A tryptophan on a strand, flanked by acidic residues, marks this site on a RelE/ParE family toxin from Enterobacterales. The binder is a nanobody. All structures and outcomes here reflect a computer's prediction of the interface, and none is a laboratory measurement.

Target: MRMDNLLRLFVEWSYNKERKKSGITDFQLRQLVVELLADPKDGSLGGGVYKKRVALQAGTRGGARTIIIYHQGDRVYFLDGWEKKDVPKSGPEIPPNVLNFYKLQSRMFKSKTENQIKTDLENKVYIEMAKAEVEKKYD

Starting nanobody: QVQLVESGGGLVQPGGRLRLSCAASGFTFVSARFQWYRQSPGTERELVAAINPFTGKTDYGDSVKGRFTISRDNAKTTVYLEMNSLKPEDTATYYCSAKRFDSEYWGRGTQVTVSS

Here is the predicted structure of the unmutated complex.
Amino acid sequence: MRMDNLLRLFVEWSYNKERKKSGITDFQLRQLVVELLADPKDGSLGGGVYKKRVALQAGTRGGARTIIIYHQGDRVYFLDGWEKKDVPKSGPEIPPNVLNFYKLQSRMFKSKTENQIKTDLENKVYIEMAKAEVEKKYD
Amino acid sequence: QVQLVESGGGLVQPGGRLRLSCAASGFTFVSARFQWYRQSPGTERELVAAINPFTGKTDYGDSVKGRFTISRDNAKTTVYLEMNSLKPEDTATYYCSAKRFDSEYWGRGTQVTVSS
Repeated sequence: MRMDNLLRLFVEWSYNKERKKSGITDFQLRQLVVELLADPKDGSLGGGVYKKRVALQAGTRGGARTIIIYHQGDRVYFLDGWEKKDVPKSGPEIPPNVLNFYKLQSRMFKSKTENQIKTDLENKVYIEMAKAEVEKKYD
Repeated sequence: QVQLVESGGGLVQPGGRLRLSCAASGFTFVSARFQWYRQSPGTERELVAAINPFTGKTDYGDSVKGRFTISRDNAKTTVYLEMNSLKPEDTATYYCSAKRFDSEYWGRGTQVTVSS
């Protein structure tokens, strides 16, 4: 098995608990990675930050949204999320100051060393899910 | 772990002012919906104010509208309640609440007493 086809997947600690309670499964999160890789422009907010839709199991009125940070070719971080029904009908879904926060988190995540990741896991900053396969690119 | 810690309560005379703070930690603050509730002995807990993380839209209970202002500071991960023109009927324990998905988090509350 060639390990260069696998992405490491991380989920923010509190979001992980909240998304599971709301019925968002590990499989659904892995499917979002597949969608992101298949159409990298869809949901892109710049700086490696993506907003993706995810269906809720029961009462799926507009489903939920998940914020994804993608370090190309290396790893994915599911940082945040919300149910669509909780977003007001007027105004921006992601205000500029919130987007700037996500972009800062993206830059910080991309610069982490393996030792920093190990420390974050030990300190329950995020959890690590089973890896996801990426589409192979042969050069 | 999620923590909500209220502060700024106390004893104040009628017509006075107080500022309550709710310091939040252990979750992604910028997408959380925040509310202030209050409860007096013998009454049901009542919504005082709410602020939406996405638009900044605020909402207030009828009894406090025009006198209280909710706000948030993303950099300090803190929600505020500015209370003006305080009345004896505002005497209550004030609670900060945060909601994310179906999860709801509560602080321990801070006492506000409006008395001569």

Numbering runs sequentially along each chain rather than following an antibody scheme. Residues are the binder's unless marked as the target's. Each variant is compared with the baseline, the best design so far, initially the starting nanobody.

## Positions 33 and 102

Q: What happens with tyrosine in place of Arg33 and glutamate in place of Asp102?

A: Predicted affinity falls sharply, and the variant cannot be placed reliably. Tyrosine cannot keep CDR1's salt bridge to target Asp86, while glutamate preserves CDR3's negative charge near target Glu83.

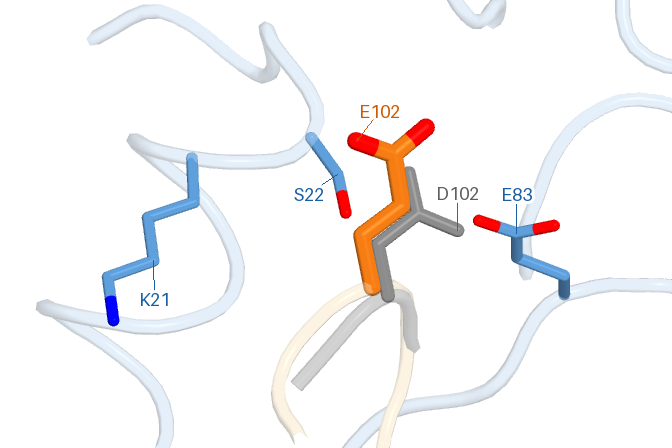
Glutamate in place of Asp102 near target Lys21, Ser22 and Glu83, with the old side chain gray, the new orange and the target blue. In every panel, a dashed line is a polar contact in that particular model; a bond that most other predictions lack is treated as absent in the text.

## Positions 53 and 100–102

Q: How about tyrosine in place of Pro53, lysine of Arg100, valine of Phe101 and glutamate of Asp102?

A: Predicted binding is much weaker, with no dependable pose. Phe101 nestles among target Tyr15, Ile24 and Trp82, a space valine may underfill, though no edit is isolated.

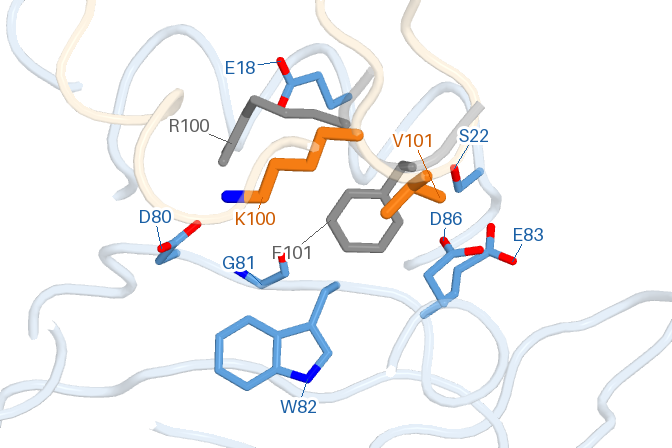
Valine 101 and lysine 100, overlaid on the baseline pose, near target Glu18, Asp80 and Trp82.

## Positions 54, 100, 102 and 103

Q: What about isoleucine in place of Phe54, lysine of Arg100, and alanine of both Asp102 and Ser103?

A: Predicted affinity drops steeply, and docking is uncertain. In CDR2, Phe54 rests against target Trp82, Val87 and Pro88. Losing its ring may outweigh any relief from removing Asp102's charge.

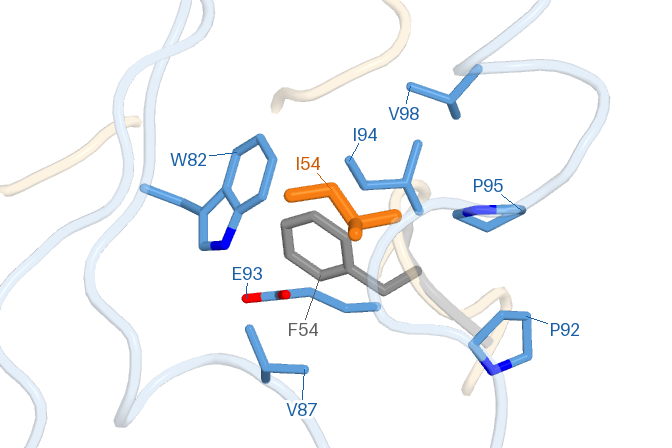
Isoleucine 54 near target Trp82, Val87 and Pro95.

## Positions 100 and 101

Q: What follows from valine in place of Arg100 and aspartate in place of Phe101?

A: Predicted binding is far weaker, without a settled pose. Arg100's salt bridges to target Glu18 and Asp80 become impossible, and aspartate brings negative charge to already acidic surroundings.

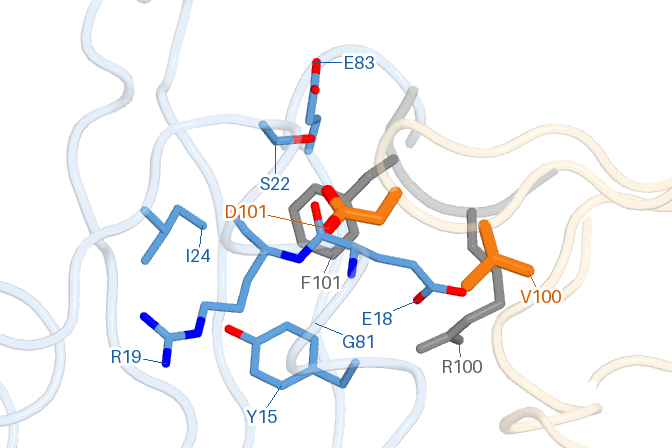
Valine 100 and aspartate 101, overlaid on the baseline pose, near target Tyr15, Glu18 and Glu83.

## Position 31

Q: What does glutamate in place of Ser31 do?

A: Predicted affinity falls a long way, leaving the pose unresolved. This CDR1 serine hydrogen-bonds to target Asp80, which a longer, acidic side chain could crowd and repel.

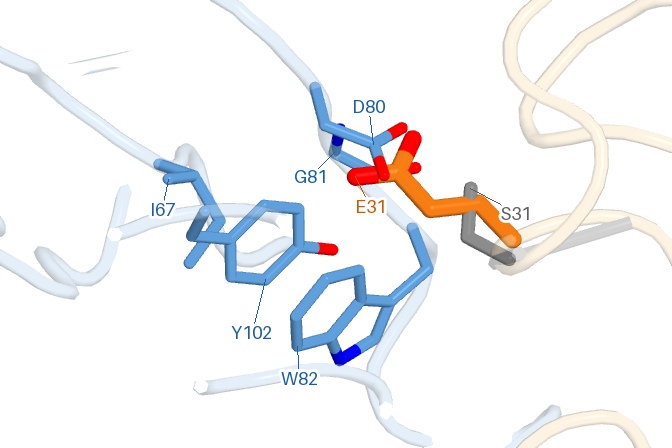
Glutamate 31, overlaid on the baseline pose, near target Asp80 and Trp82.

## Position 31 again

Q: And lysine in place of Ser31?

A: Predicted binding is much weaker, again with unreliable placement. Since both charges fare poorly beside target Asp80, the position probably needs a small side chain.

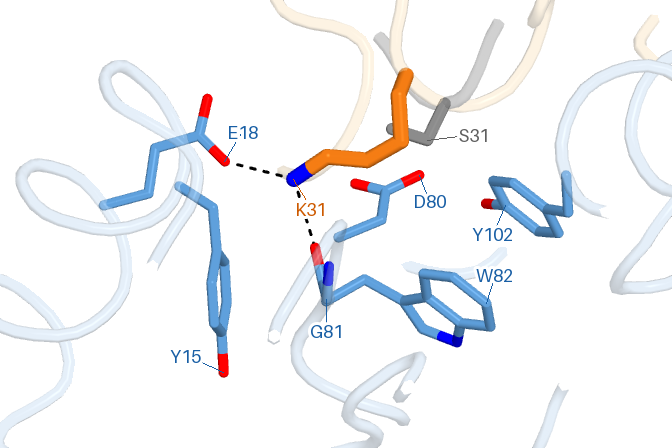
Lysine 31 near target Glu18, Asp80 and Trp82.

## Positions 28, 100, 101 and 105

Q: What comes of serine in place of Thr28, tyrosine of both Arg100 and Phe101, and methionine of Tyr105?

A: Predicted affinity falls heavily, and no clear pose emerges. Target Glu18 loses both Arg100's charge and Tyr105's hydroxyl as partners, while serine offers less surface to target Phe101.

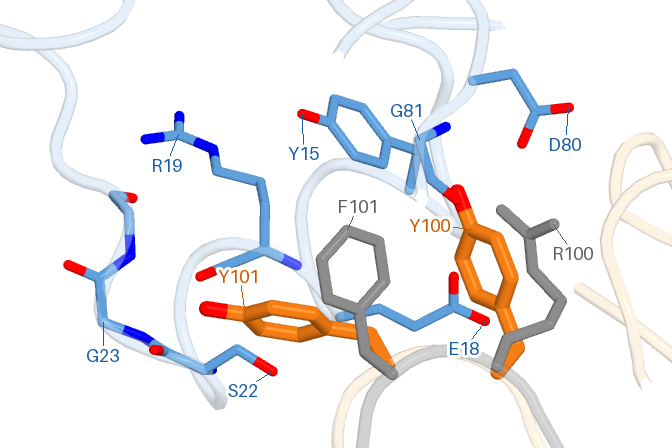
Tyrosines 100 and 101, overlaid on the baseline pose, near target Tyr15, Glu18 and Asp80.

## Positions 28, 54, 100 and 101

Q: How about valine in place of both Thr28 and Arg100, aspartate of Phe54 and tyrosine of Phe101?

A: Predicted binding is far weaker, and the arrangement is doubtful. Likely costs include Arg100's salt bridges and a charge placed against the hydrophobic patch at target Trp82.

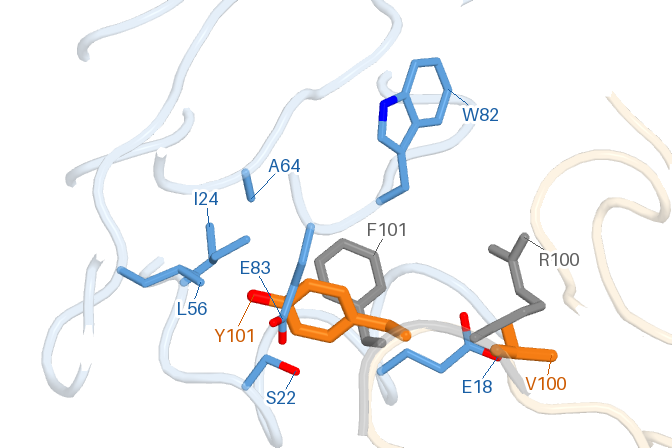
Valine 100 and tyrosine 101, overlaid on the baseline pose, near target Glu18, Ile24 and Trp82.

## Positions 30 and 54

Q: What happens with serine in place of Val30 and valine in place of Phe54?

A: Predicted affinity drops sharply, with no trustworthy pose. Val30 lies against target Val98, Phe101 and Tyr102, so the edits probably thin two adjoining hydrophobic contacts.

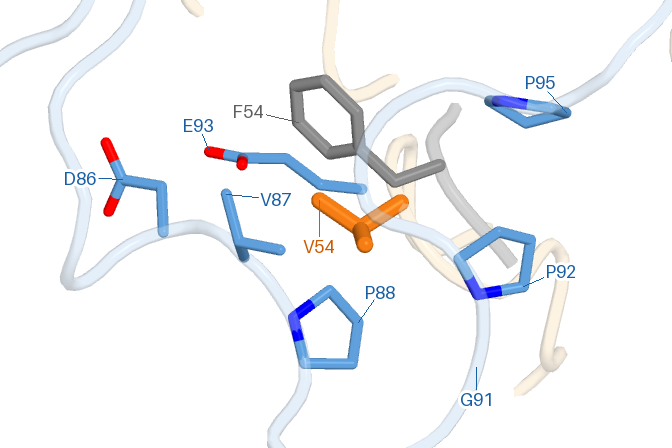
Valine 54, overlaid on the baseline pose, near target Val87, Pro88 and Pro95.

## Positions 27 and 100

Q: What about threonine in place of Phe27 and tryptophan in place of Arg100?

A: Predicted affinity rises, making this the baseline. Position 27 only grazes the target, before and after. Trp100 gives up the salt bridges but lies against target Ser14, Tyr15 and Glu18 and hydrogen-bonds to the backbone of target Gly81. Ser31 and Ser103 gain hydrogen bonds, while Thr28, Arg33 and Asn52 lose some packing. The broad ring is the likelier contributor, though it is not tested alone.

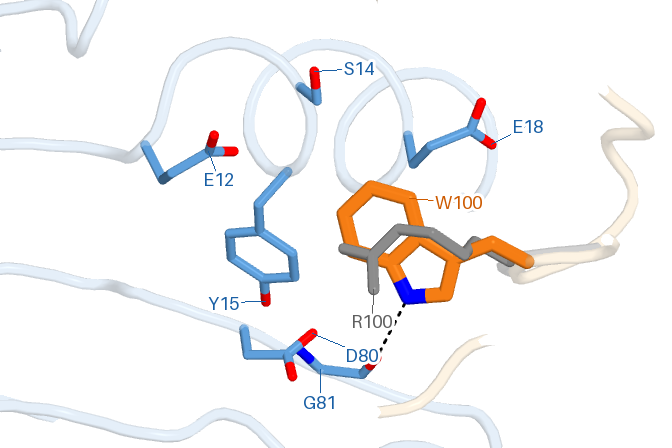
Tryptophan 100 near target Ser14, Tyr15, Glu18 and Gly81.

## Positions 27 and 101

Q: What follows from phenylalanine in place of Thr27 and leucine in place of Phe101?

A: Predicted binding is much weaker, and placement is uncertain. Thr27 is peripheral, so suspicion falls on losing Phe101's ring beside target Tyr15 and Trp82.

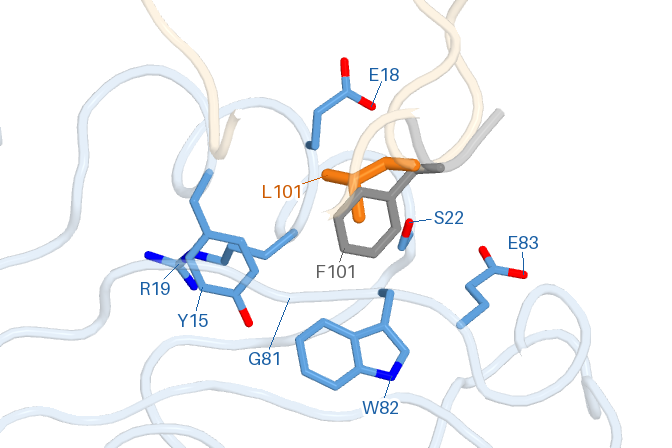
Leucine 101, overlaid on the baseline pose, near target Tyr15, Arg19 and Trp82.

## Position 101

Q: What does leucine in place of Phe101 do alone?

A: Predicted affinity falls steeply, without a reliable pose. This edit suffices for the loss, perhaps because leucine fills the space poorly with Trp100 and Asp102 as neighbours.

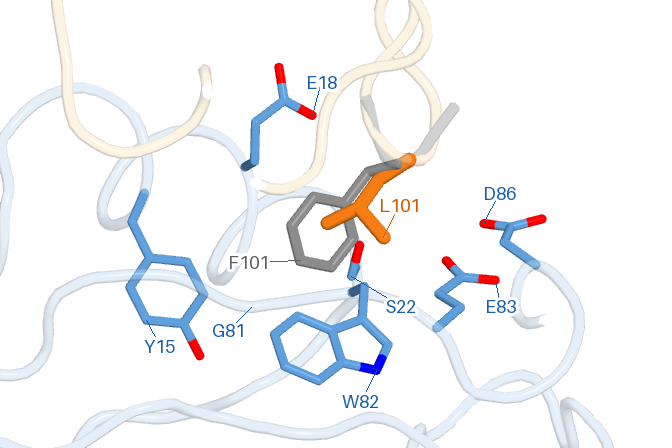
Leucine 101, overlaid on the baseline pose, near target Tyr15, Gly81 and Trp82.

## Positions 29 and 54

Q: How about leucine in place of both Phe29 and Phe54?

A: Predicted binding is far weaker. Leu54 still meets target Trp82 but loses target Val87 and Pro88, and position 29 loses its faint contact with target Asp80. Thr27's new contact with target Ser14 apparently cannot compensate.

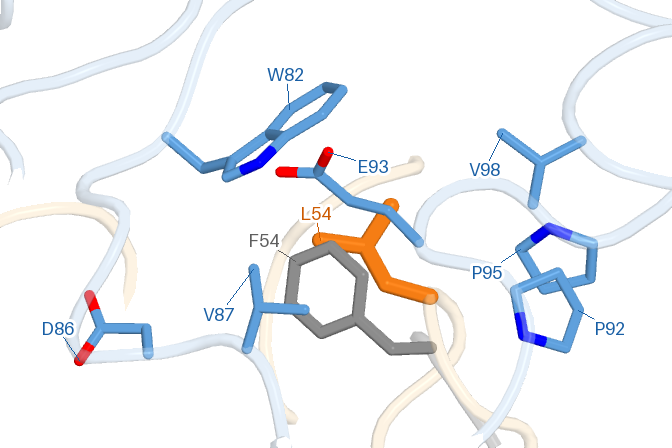
Leucine 54 near target Trp82, Val87 and Pro95.

## Position 52

Q: What comes of serine in place of Asn52?

A: Predicted binding is stronger, and the edit joins the baseline. Ser52 settles against target Pro88, which asparagine only brushed, suggesting that a smaller residue lets CDR2 sit closer. Phe54 trades target Pro88 for Ile94, and Thr28 hydrogen-bonds to target Asp80 while leaving target Phe101. Ser31 loses its bond to target Gly81.

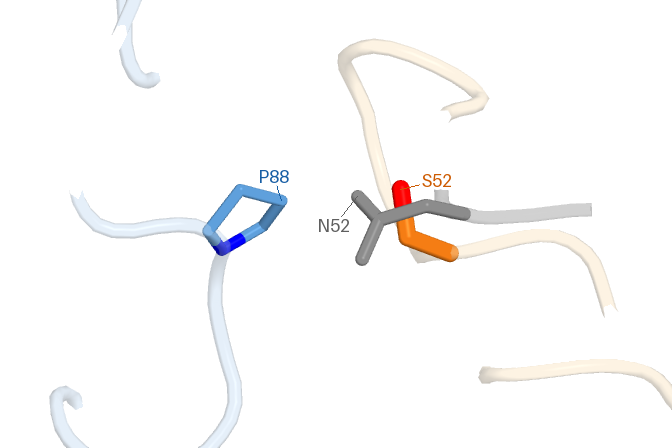
Serine 52 beside target Pro88.

## Positions 54 and 101

Q: What about tryptophan in place of Phe54 and histidine in place of Phe101?

A: Predicted affinity falls greatly, and the pose is unclear. Both stay aromatic, but tryptophan may overfill the patch between target Trp82 and Val98, and histidine may be too polar beside target Tyr15.

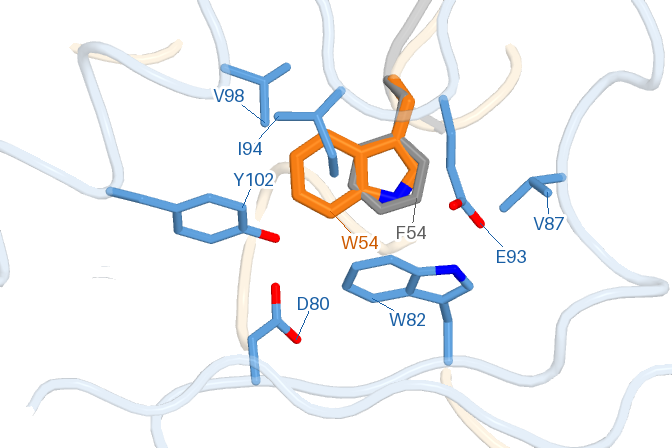
Tryptophan 54, overlaid on the baseline pose, near target Trp82, Ile94 and Val98.

## Positions 53 and 103

Q: What happens with leucine in place of Pro53 and aspartate in place of Ser103?

A: Predicted binding is much weaker, with no dependable placement. Ser103 hydrogen-bonds to target Glu18 and Lys21, and aspartate could repel the former. Removing proline may also loosen CDR2.

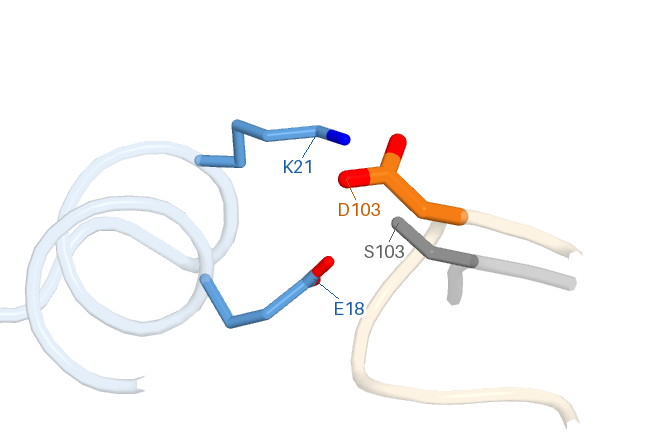
Aspartate 103, overlaid on the baseline pose, near target Glu18 and Lys21.

## Positions 26, 28, 53 and 54

Q: How about arginine in place of both Gly26 and Thr28, glutamate of Pro53 and leucine of Phe54?

A: Predicted affinity drops sharply, and docking is unresolved. The arginines may disturb CDR1's hydrogen bonds to target Ser14 and Asp80, glutamate could repel target Asp86, and Phe54's ring is lost.

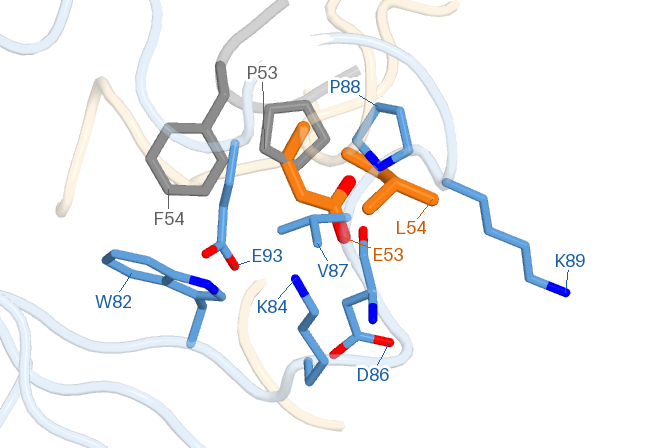
Glutamate 53 and leucine 54, overlaid on the baseline pose, near target Trp82, Asp86 and Pro88.

## Positions 27 and 100–102

Q: What follows from phenylalanine in place of Thr27, lysine of Trp100, leucine of Phe101 and serine of Asp102?

A: Predicted affinity rises, and this becomes the baseline. Lys100 exchanges tryptophan's contacts with target Ser14, Tyr15 and Gly81 for salt bridges to target Glu18 and Asp80. Leu101 keeps target Tyr15 and Trp82 and reaches target Arg19. Ser102 removes the like charge near target Glu83 and hydrogen-bonds to target Ser22. Phe27 remains marginal, and Gly26 and Thr28 lose hydrogen bonds, while CDR2 gains contacts overall. Leucine weakened predicted binding alone, so its fit apparently depends on its surroundings; no single edit earns the credit.

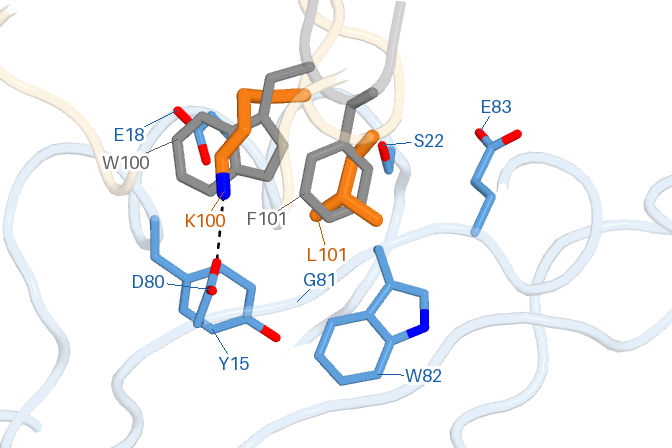
Lysine 100 and leucine 101 near target Tyr15, Glu18, Asp80 and Trp82.

## What this target wants

This last variant is the best overall, with a confidently modelled interface and far stronger predicted binding than the start. It carries Ser52, Lys100, Leu101 and Ser102.

Final nanobody: QVQLVESGGGLVQPGGRLRLSCAASGFTFVSARFQWYRQSPGTERELVAAISPFTGKTDYGDSVKGRFTISRDNAKTTVYLEMNSLKPEDTATYYCSAKKLSSEYWGRGTQVTVSS

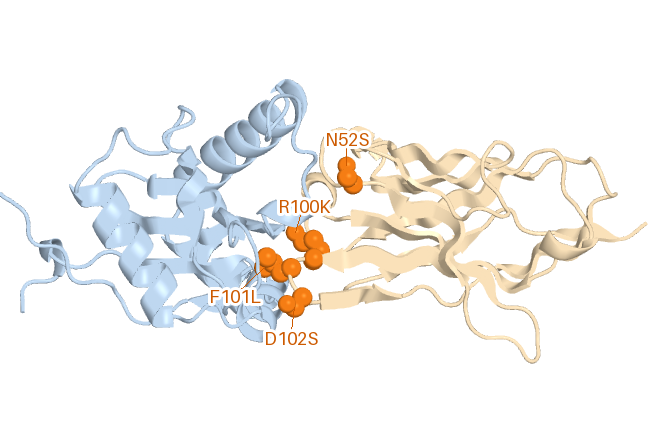
The final complex, with the target pale blue, the binder pale orange and side chains that differ from the start as orange spheres.

The predictions favor hydrophobic cover around target Trp82: Phe54 on one side, and phenylalanine or, with suitable neighbours, leucine at 101 on the other. Val30 extends this cover to target Val98, Phe101 and Tyr102. They also favor small polar residues at 31, 52 and 102, facing target Asp80, Pro88 and Ser22 respectively. Position 100 can use either a positive charge between target Glu18 and Asp80 or tryptophan's broad ring, while Lys99 pairs with target Glu83 and Asp86.

The predictions discourage long charged residues at 31 and added acids near this acidic surface. They also argue against replacing Phe54, although every such edit came with others.